# Side-chain chemistry at a nanobody interface with an AraC/XylS-type domain

A helical protein surface poses a mixed chemical problem. A binder must cover nonpolar side chains without burying neighboring charges unpaired, and must find partners for backbone groups exposed between helices. Here the target is a bacterial HTH AraC/XylS-type domain-containing protein, and the binder is a 119-residue nanobody.

Target sequence: MSIQLKQLGFELLDDTRKQQIEKIKSVVIEHVHYSTDKKFPFAEIISKALHKEYSQLSKLFSETEGVTIEHYVIIQKIEKAKELLAYNEMNLNEISFKLGYSSVAHLSTQFKKVTGFTPSQFKAQGIHLRKSISDL

Starting nanobody: QVQLVESGGGLVQAGGSLRLSCAASGSISYNYSQGWYRQAPGKQRELVATIDTLGNELYADSVKGRFTISRDNAKNTVYLQMNSLKPEDTAVYYCRHLATVRGTLGYYWGQGTQVTVSS

Here is the predicted structure of the unmutated complex.
């Protein structure tokens, strides 16, 4: 009965594939958002965590999620960078270092490709909005 | 909240063409990947095509050379040009975004548009 609804309105992975996808995401999120380790050899870490060849996991992830694991890592770094910019406690050099970018220029280029704004443009929008609210 | 609205589906003869559009409304902060999935009766939903922020395109093998994904970021719209349509392309086509909405990174789906290819 529910198979018809799942085939028409929902996509289901089998339990094993769902577990693999969620584990890959969890590994990436943990290292990008919560680890103190600036280096993230994600292919090695993911392969070891799931006890499978990275090429198999990369293919599964791409076919299911519609983005590569590599791009997912970039997305997570950019989300963290946005958070750090919003808190206004770190400068761009500190953020670049924390997230494992080689330079502010590297972070800025990637940030702009992904969001459409440089980190400075993003930060300025947030500061401008805060000043407007407090002036009311 | 985000609403994705597909359009351009319908009935078409084999060998014909259709262009699907997916317009996004609401407050999308950042859209990392946009794409199309499809589900035929009795089958699992499958990837058709995606385009990421770096311009990388992914296509299912069954549609390579016949389908082309594109986007207009100014209109928050993603397109699927479907050429040389075959009866096996008959399915409900779903738009999907991987995006951040109100600080939450997630997958956001449209309600789907029917494409029917008759022989």
């Amino acid at each position: 009965m529910s198979i018809q609804l799942k085939q028409l309105g929902f996509e289901l992975l089998d339990d094993t594939r769902k577990q693999q996808i969620e584990k890959i995401k969890s590994v990436v999120i943990e290292h990008v958002h919560y680890s103190t380790d600036k280096k993230f050899p994600f292919a090695e870490i993911i392969s070891k965590a799931l006890h499978k060849e990275y090429s198999q996991l990369s293919k599964l992830f791409s076919e299911t999620e519609g983005v590569t694991i590599e791009h997912y890592v970039i997305i997570q770094k950019i989300e963290k960078a946005k958070e750090l910019l919003a808190y206004n406690e770190m400068n761009l050099n500190e953020i670049s270092f924390k997230l494992g970018y080689s330079s502010v220029a590297h972070l800025s280029t990637q940030f702009k490709k992904v969001t459409g704004f440089t980190p400075s443009q993003f930060k300025a929008q947030g500061i401008h909005l805060r000043k407007s609210i407090s002036d009311l | 909240q985000v609403q994705l609205v597909e359009s351009g589906g319908g009935l078409v003869q084999a060998g014909g063409s259709l262009r699907l559009s997916c317009a996004a409304s609401g407050s999308i902060s950042y859209n990392y990947s946009q794409g199309w999935y499809r589900q035929a009766p009795g089958k699992q939903r499958e990837l058709v095509a995606t385009i990421d922020t770096l311009g990388n395109e992914l296509y299912a093998d069954s549609v390579k050379g016949r389908f082309t994904i594109s986007r207009d970021n100014a209109k928050n719209t993603v397109y699927l040009q479907m050429n040389s349509l075959k009866p096996e392309d008959t399915a409900v086509y779903y738009c999907r975004h991987l995006a951040t909405v109100r600080g939450t990174l997630g997958y956001y789906w449209g309600q789907g548009t029917q494409v029917t290819v008759s022989s």

Numbering is sequential along each chain and follows no antibody convention. All structures and binding outcomes are computational estimates, and none has been measured. Each mutant is made from and compared with the incumbent, the best design up to that point.

## CDR1 and its surroundings

For the mutation of binder tyrosine 30 to arginine, the prediction is weaker binding than the incumbent's. Tyr30 lies against target Lys82, Thr115 and Phe122. Arg30 touches only Thr115, donating a hydrogen bond to its backbone. That bond apparently does not repay the lost ring contacts, and a positive charge may be unwelcome near Lys82.

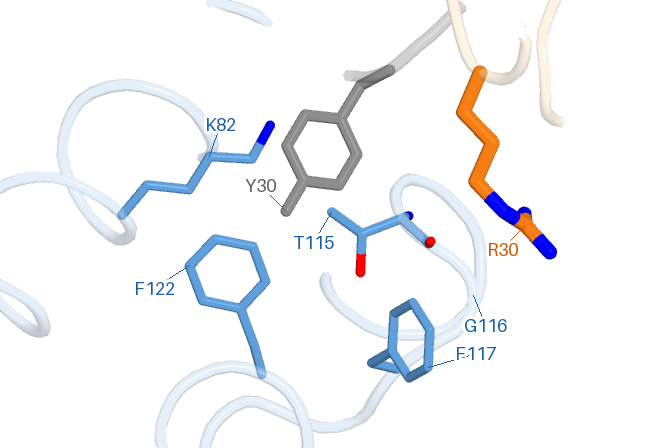
Tyrosine 30 to arginine near target Lys82, Thr115 and Phe122, with the old side chain gray, the new one orange and target residues blue. These views use one predicted model apiece and draw its polar contacts as dashes; the text counts only contacts that most of the models share.

According to the prediction, the serine 33 to leucine mutant binds worse than the incumbent. Binder Ser33 hydrogen-bonds to the backbone of Gly66, in a target loop. Leucine is bulkier and has no hydroxyl, so it probably suits this close approach poorly, although the mutant yields no reliable structure to inspect.

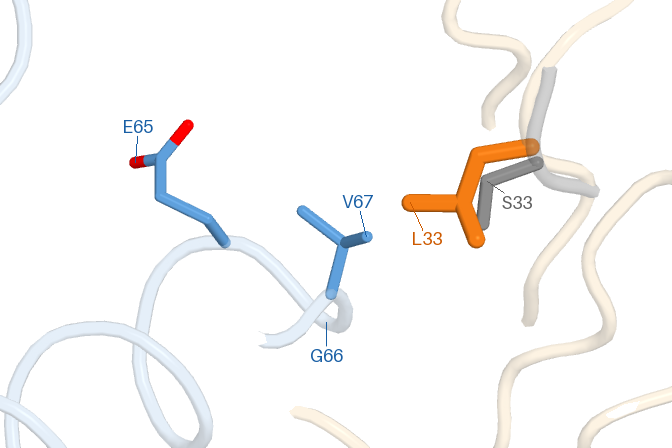
Serine 33 to leucine, with target Glu65, Gly66 and Val67.

When tyrosine 30 to arginine is introduced together with leucine 105 to phenylalanine in CDR3, predicted binding is weakened. Arg30 trades the tyrosine's contacts for target Phe117. Phe105 extends the leucine's contact with target Ile75 to Tyr72 and Glu79, while binder Tyr107 stops packing against target Glu65. The larger ring does not rescue the arginine mutant, but its own effect is not isolated.

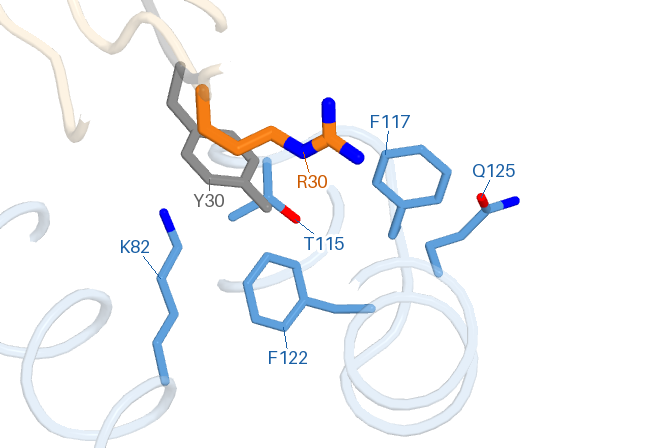
Tyrosine 30 to arginine in the double mutant, with target Lys82, Thr115, Phe117 and Phe122.

With binder tyrosine 32 changed to methionine, predicted affinity falls sharply. Tyr32 rests on target Ile75, Glu79 and Val114 and hydrogen-bonds to Glu79 and Lys82. Methionine offers neither a flat ring nor a hydroxyl, which may explain why the mutant cannot be placed with confidence.

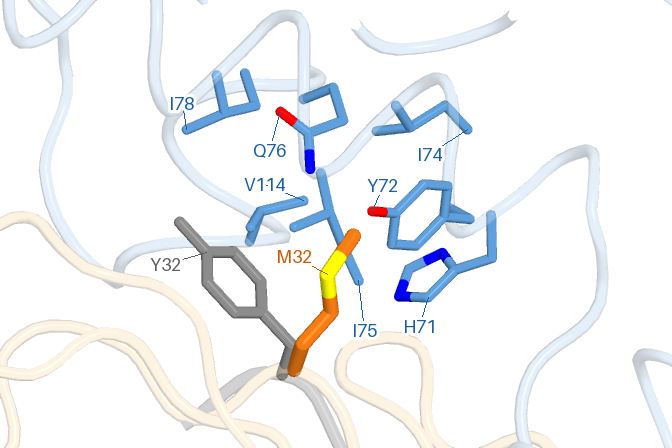
Tyrosine 32 to methionine, laid onto the earlier design's pose, with target His71, Ile75 and Val114.

For tyrosine 30 to asparagine, the prediction is improved binding, and this mutant becomes the incumbent. Asn30 keeps the contact with target Thr115, gives up Phe122 and hydrogen-bonds to Lys82. A short, neutral amide plausibly suits the lysine better than either tyrosine or arginine does. Elsewhere, binder Leu58 gains contact with target Val67, binder Asp61 approaches the like-charged target Glu63, and binder Tyr107 loses its packing against target Glu65.

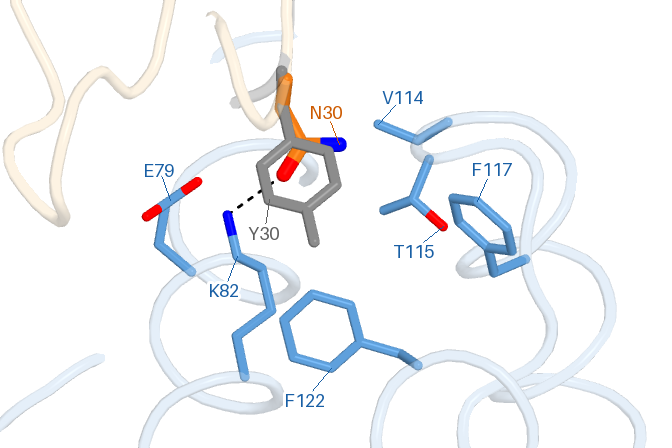
Tyrosine 30 to asparagine, with target Lys82, Val114, Thr115 and Phe122.

## The loops facing target His71, Ile75 and Gly66

The threonine 53 to leucine mutant is predicted to bind far worse than the incumbent. Thr53, in CDR2, only grazes target His71, Lys113 and Val114. Leu53 settles against Val114, and binder Asp61 moves away from target Glu63. Neither change looks harmful, so the contacts do not explain the loss.

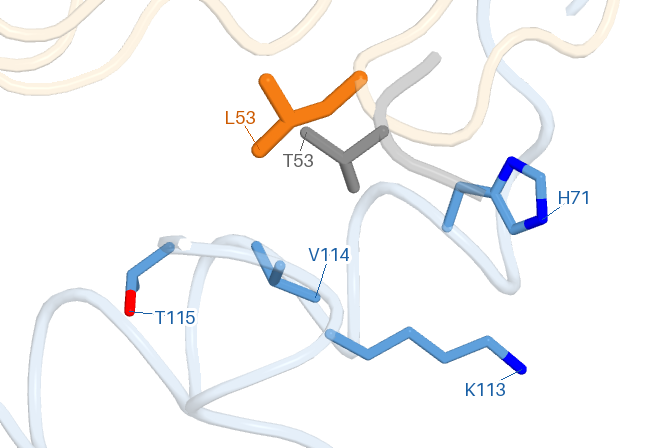
Threonine 53 to leucine, with target His71, Lys113 and Val114.

When serine 33 to glutamate and threonine 50 to tyrosine are introduced together, predicted binding is greatly weakened. Binder Ser33 and Thr50 both hydrogen-bond to the backbone of target Gly66, and Thr50 also packs against it. No dependable pose emerges for the mutant. Two larger side chains may crowd this loop, but their effects cannot be separated.

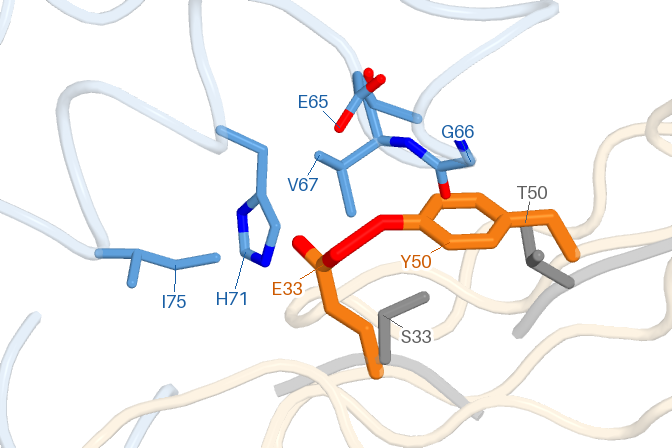
Serine 33 to glutamate and threonine 50 to tyrosine, laid onto the earlier design's pose, with target Glu65, Gly66 and Val67.

With tyrosine 32 changed to phenylalanine, computed affinity drops steeply. Phe32 preserves the ring's contacts with target Ile75, Glu79 and Val114, but loses the hydrogen bond to Glu79. Because only the hydroxyl is removed, this is strong evidence that the modelled interface depends on it, probably to satisfy the carboxylate beside the ring.

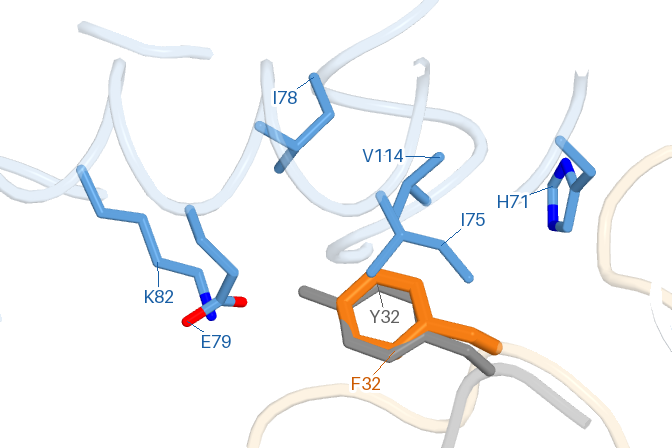
Tyrosine 32 to phenylalanine, with target Ile75, Glu79, Lys82 and Val114.

For leucine 98 to proline, in CDR3, the prediction is much weaker binding. Binder Leu98 makes a nonpolar contact with target Val67, whereas the mutant has no well-determined binding mode. Proline has a shorter reach and restricts the backbone, so it could both remove the contact and distort the loop.

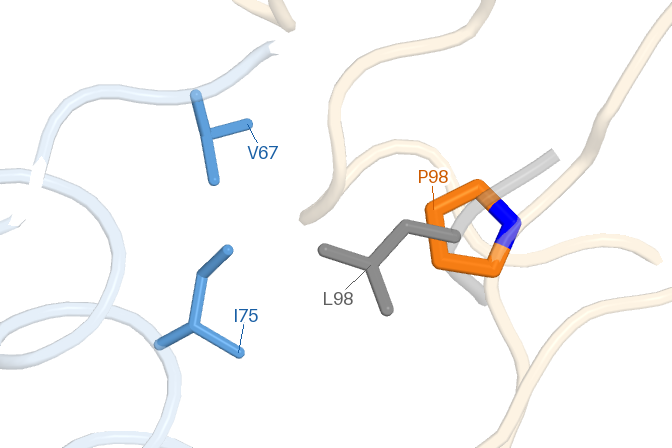
Leucine 98 to proline, laid onto the earlier design's pose, with target Val67 and Ile75.

According to the prediction, the mutant combining serine 33 to arginine with aspartate 52 to glutamate binds far worse than the incumbent. Binder Ser33 bonds to the target Gly66 backbone, and Asp52, in CDR2, rests against target His71. Neither replacement can be positioned reliably. Crowding at position 33 would fit the earlier mutants, but this pair does not establish it.

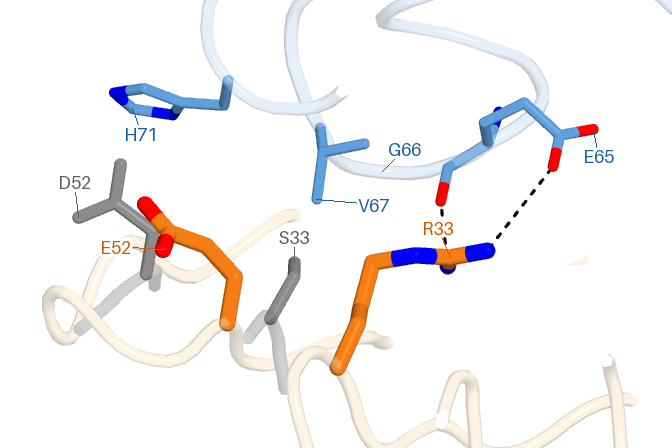
Serine 33 to arginine and aspartate 52 to glutamate, with target Gly66, Val67 and His71.

When threonine 53 to isoleucine is introduced, modelled binding is severely weakened. The threonine's glancing contacts give way to packing on target Val114, and the binder shifts its pose. Isoleucine retains threonine's branching yet fares poorly, as leucine does, which suggests that this position needs small size, a hydroxyl or both.

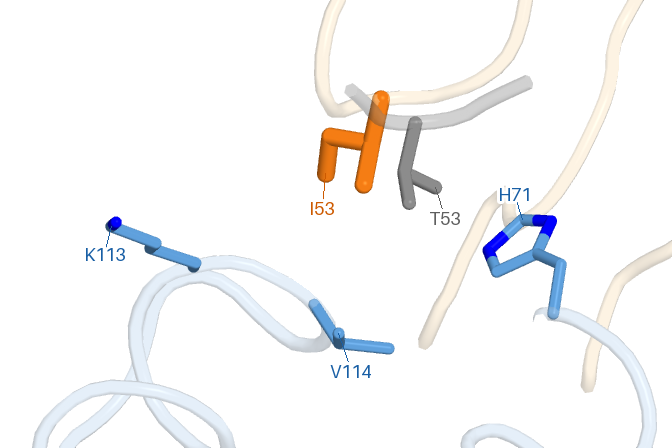
Threonine 53 to isoleucine, with target His71, Lys113 and Val114.

With leucine 58 changed to isoleucine in CDR2, predicted affinity rises, and Ile58 joins Asn30 in the incumbent. Both isomers lie against target Gly66 and Val67, so the contacts do not account for the gain. Branching nearer the backbone may improve the fit or steady the binder's strand.

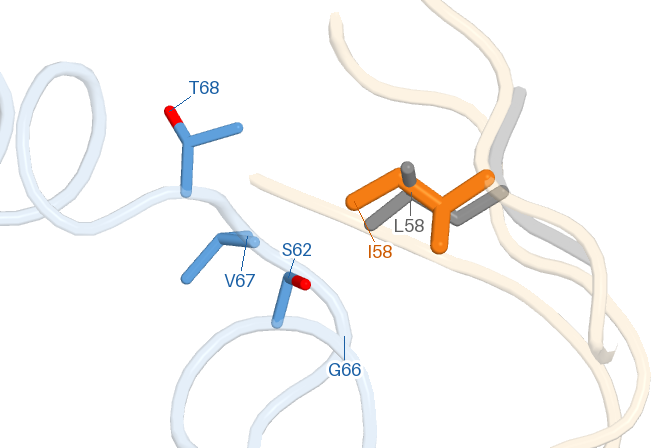
Leucine 58 to isoleucine, with target Ser62, Gly66 and Val67.

## The binder's contacts from target Glu65 to Thr115

For arginine 96 to leucine, in CDR3, the prediction is weaker binding than the incumbent's. Arg96 hydrogen-bonds to the backbone of target Glu65, whereas Leu96 makes no persistent target contact. Binder Asp52 also loses a hydrogen bond to target His71. Reaching the Glu65 backbone appears to require a long hydrogen-bond donor.

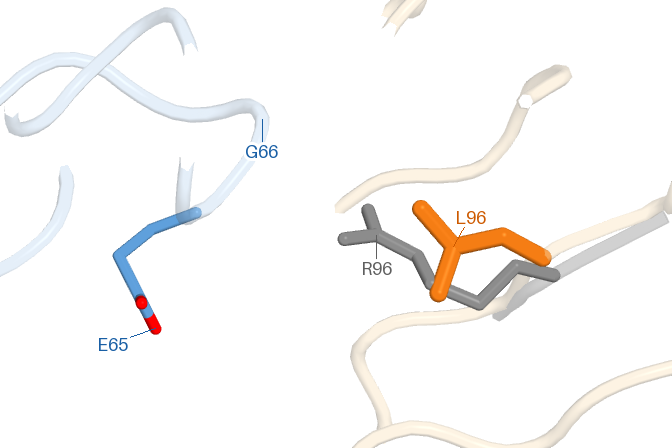
Arginine 96 to leucine, with target Glu65 and Gly66.

The mutant combining asparagine 30 to tyrosine with tyrosine 32 to isoleucine is predicted to bind far worse than the incumbent. Tyr30 touches target Thr115 and Gly116 but lacks the asparagine's bond to Lys82. Ile32 keeps only target Ile75, losing Val114 and Glu79, and binder Leu105 also leaves Ile75. Both mutations remove a polar partner from a target charge, and either could contribute.

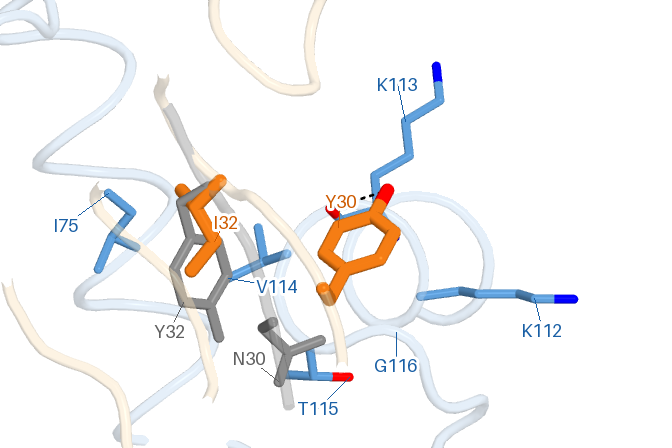
Asparagine 30 to tyrosine and tyrosine 32 to isoleucine, with the old binder laid onto the new pose, near target Ile75, Val114, Thr115 and Gly116.

When aspartate 52 to glutamate and leucine 54 to phenylalanine are introduced together in CDR2, predicted binding improves, and both are carried forward. The longer Glu52 gives up the aspartate's hydrogen bond to target His71, but packs against His71 and Val67 and bonds to the side chain and backbone of Thr68. Where Leu54 touches only target Lys113, Phe54 also covers His71, Ile74 and Val114.

In CDR1, Asn30 gains packing and a hydrogen bond to the backbone of target Val114, and the Tyr32 backbone bonds to target His71. Added reach and broader nonpolar coverage may both help, but neither mutation can be credited alone. Glu52 is evidently tolerated here, which points toward Arg33 as the likelier problem in the earlier pair.

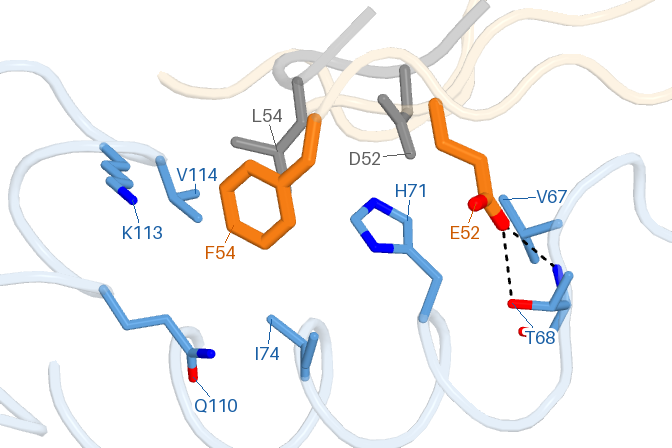
Aspartate 52 to glutamate and leucine 54 to phenylalanine, with target Thr68, His71, Ile74, Lys113 and Val114.

With tyrosine 32 changed to lysine, expected affinity falls a long way. Lys32 retains target His71, Ile75 and Val114, but bonds to the Val114 backbone instead of pairing with Glu79. Binder Asn30 exchanges its bonds to target Lys82 and Val114 for one to the Thr115 backbone. Binder Thr53 leaves Val114, while Leu105 gains target Leu136. A positive charge thus seems no substitute for a hydroxyl held on a rigid ring.

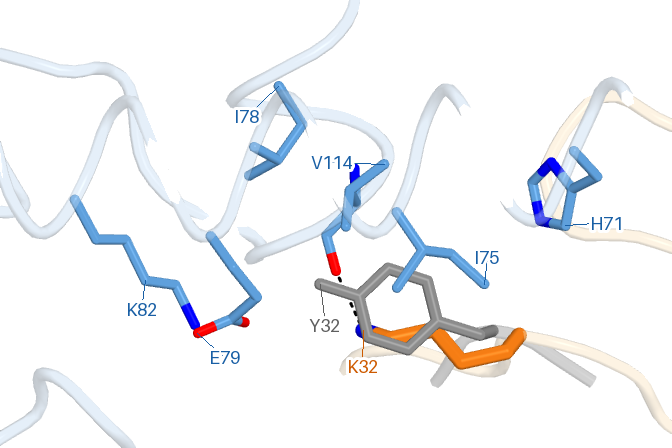
Tyrosine 32 to lysine, with target His71, Ile75, Glu79 and Val114.

For the reversion of isoleucine 58 to leucine, the prediction is much weaker binding. Ile58 now touches target Ser62 and Val67, whereas Leu58 touches Gly66 and Val67. Binder Tyr37 gains a bond to the target Glu65 backbone, but Asn30 loses its contacts with target Val114, and the Tyr32 backbone loses target His71. These distant changes suggest that position 58 influences how the whole nanobody sits.

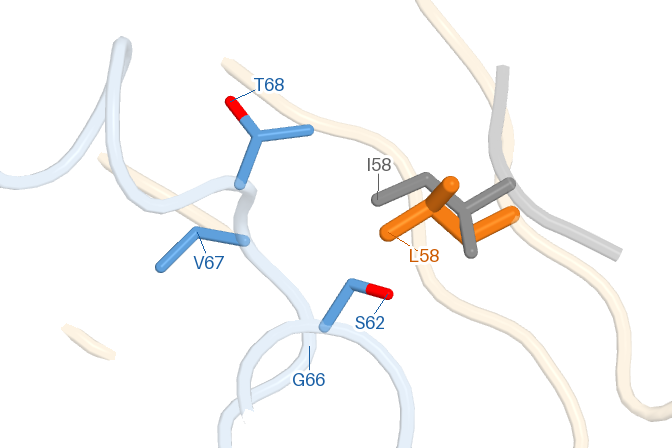
Isoleucine 58 to leucine, with target Ser62, Gly66 and Val67.

According to the prediction, the threonine 100 to serine mutant binds about as well as the incumbent, which is retained. Thr100, in CDR3, hydrogen-bonds to target Glu79, while Ser100 only brushes Glu79 and Lys82. Binder Phe54 also loses target Ile74. This bond to Glu79 appears much less important than the one from Tyr32.

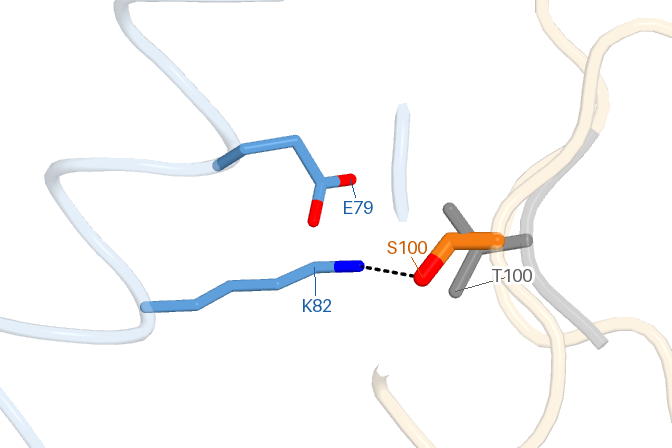
Threonine 100 to serine, with target Glu79 and Lys82.

## The interface as a whole

The best design overall carries tyrosine 30 to asparagine, aspartate 52 to glutamate, leucine 54 to phenylalanine and leucine 58 to isoleucine. Its interface is modelled with confidence, and it is predicted to bind far better than the starting nanobody.

Final nanobody: QVQLVESGGGLVQAGGSLRLSCAASGSISNNYSQGWYRQAPGKQRELVATIETFGNEIYADSVKGRFTISRDNAKNTVYLQMNSLKPEDTAVYYCRHLATVRGTLGYYWGQGTQVTVSS

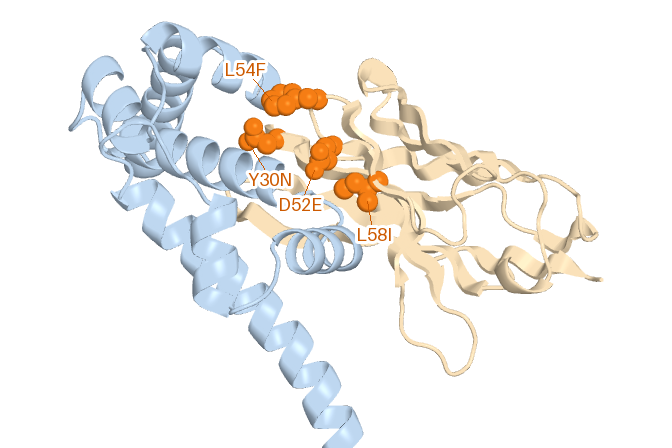
The final complex, with the target pale blue, the binder pale orange and side chains that differ from the start as orange spheres.

Along the target's helices, the predictions favor nonpolar coverage with precisely placed polar groups. Binder position 32 needs tyrosine, with its ring on target Ile75 and Val114 and its hydroxyl on Glu79. Binder position 30 favors a short, neutral amide beside target Lys82. Phe54 over target His71, Ile74, Lys113 and Val114 is favored in combination with Glu52 reaching target Thr68, while binder position 100 accepts threonine or serine.

Around the target's Gly66 loop, the predictions favor keeping the backbone hydrogen bonds made by the binder's small Ser33 and Thr50 and its long Arg96, with Ile58 and Leu98 against target Val67. The binder mutations to avoid are any loss of Tyr32, arginine at 30, bulky residues at 33, larger aliphatic residues at 53, leucine at 58 or 96, and proline at 98.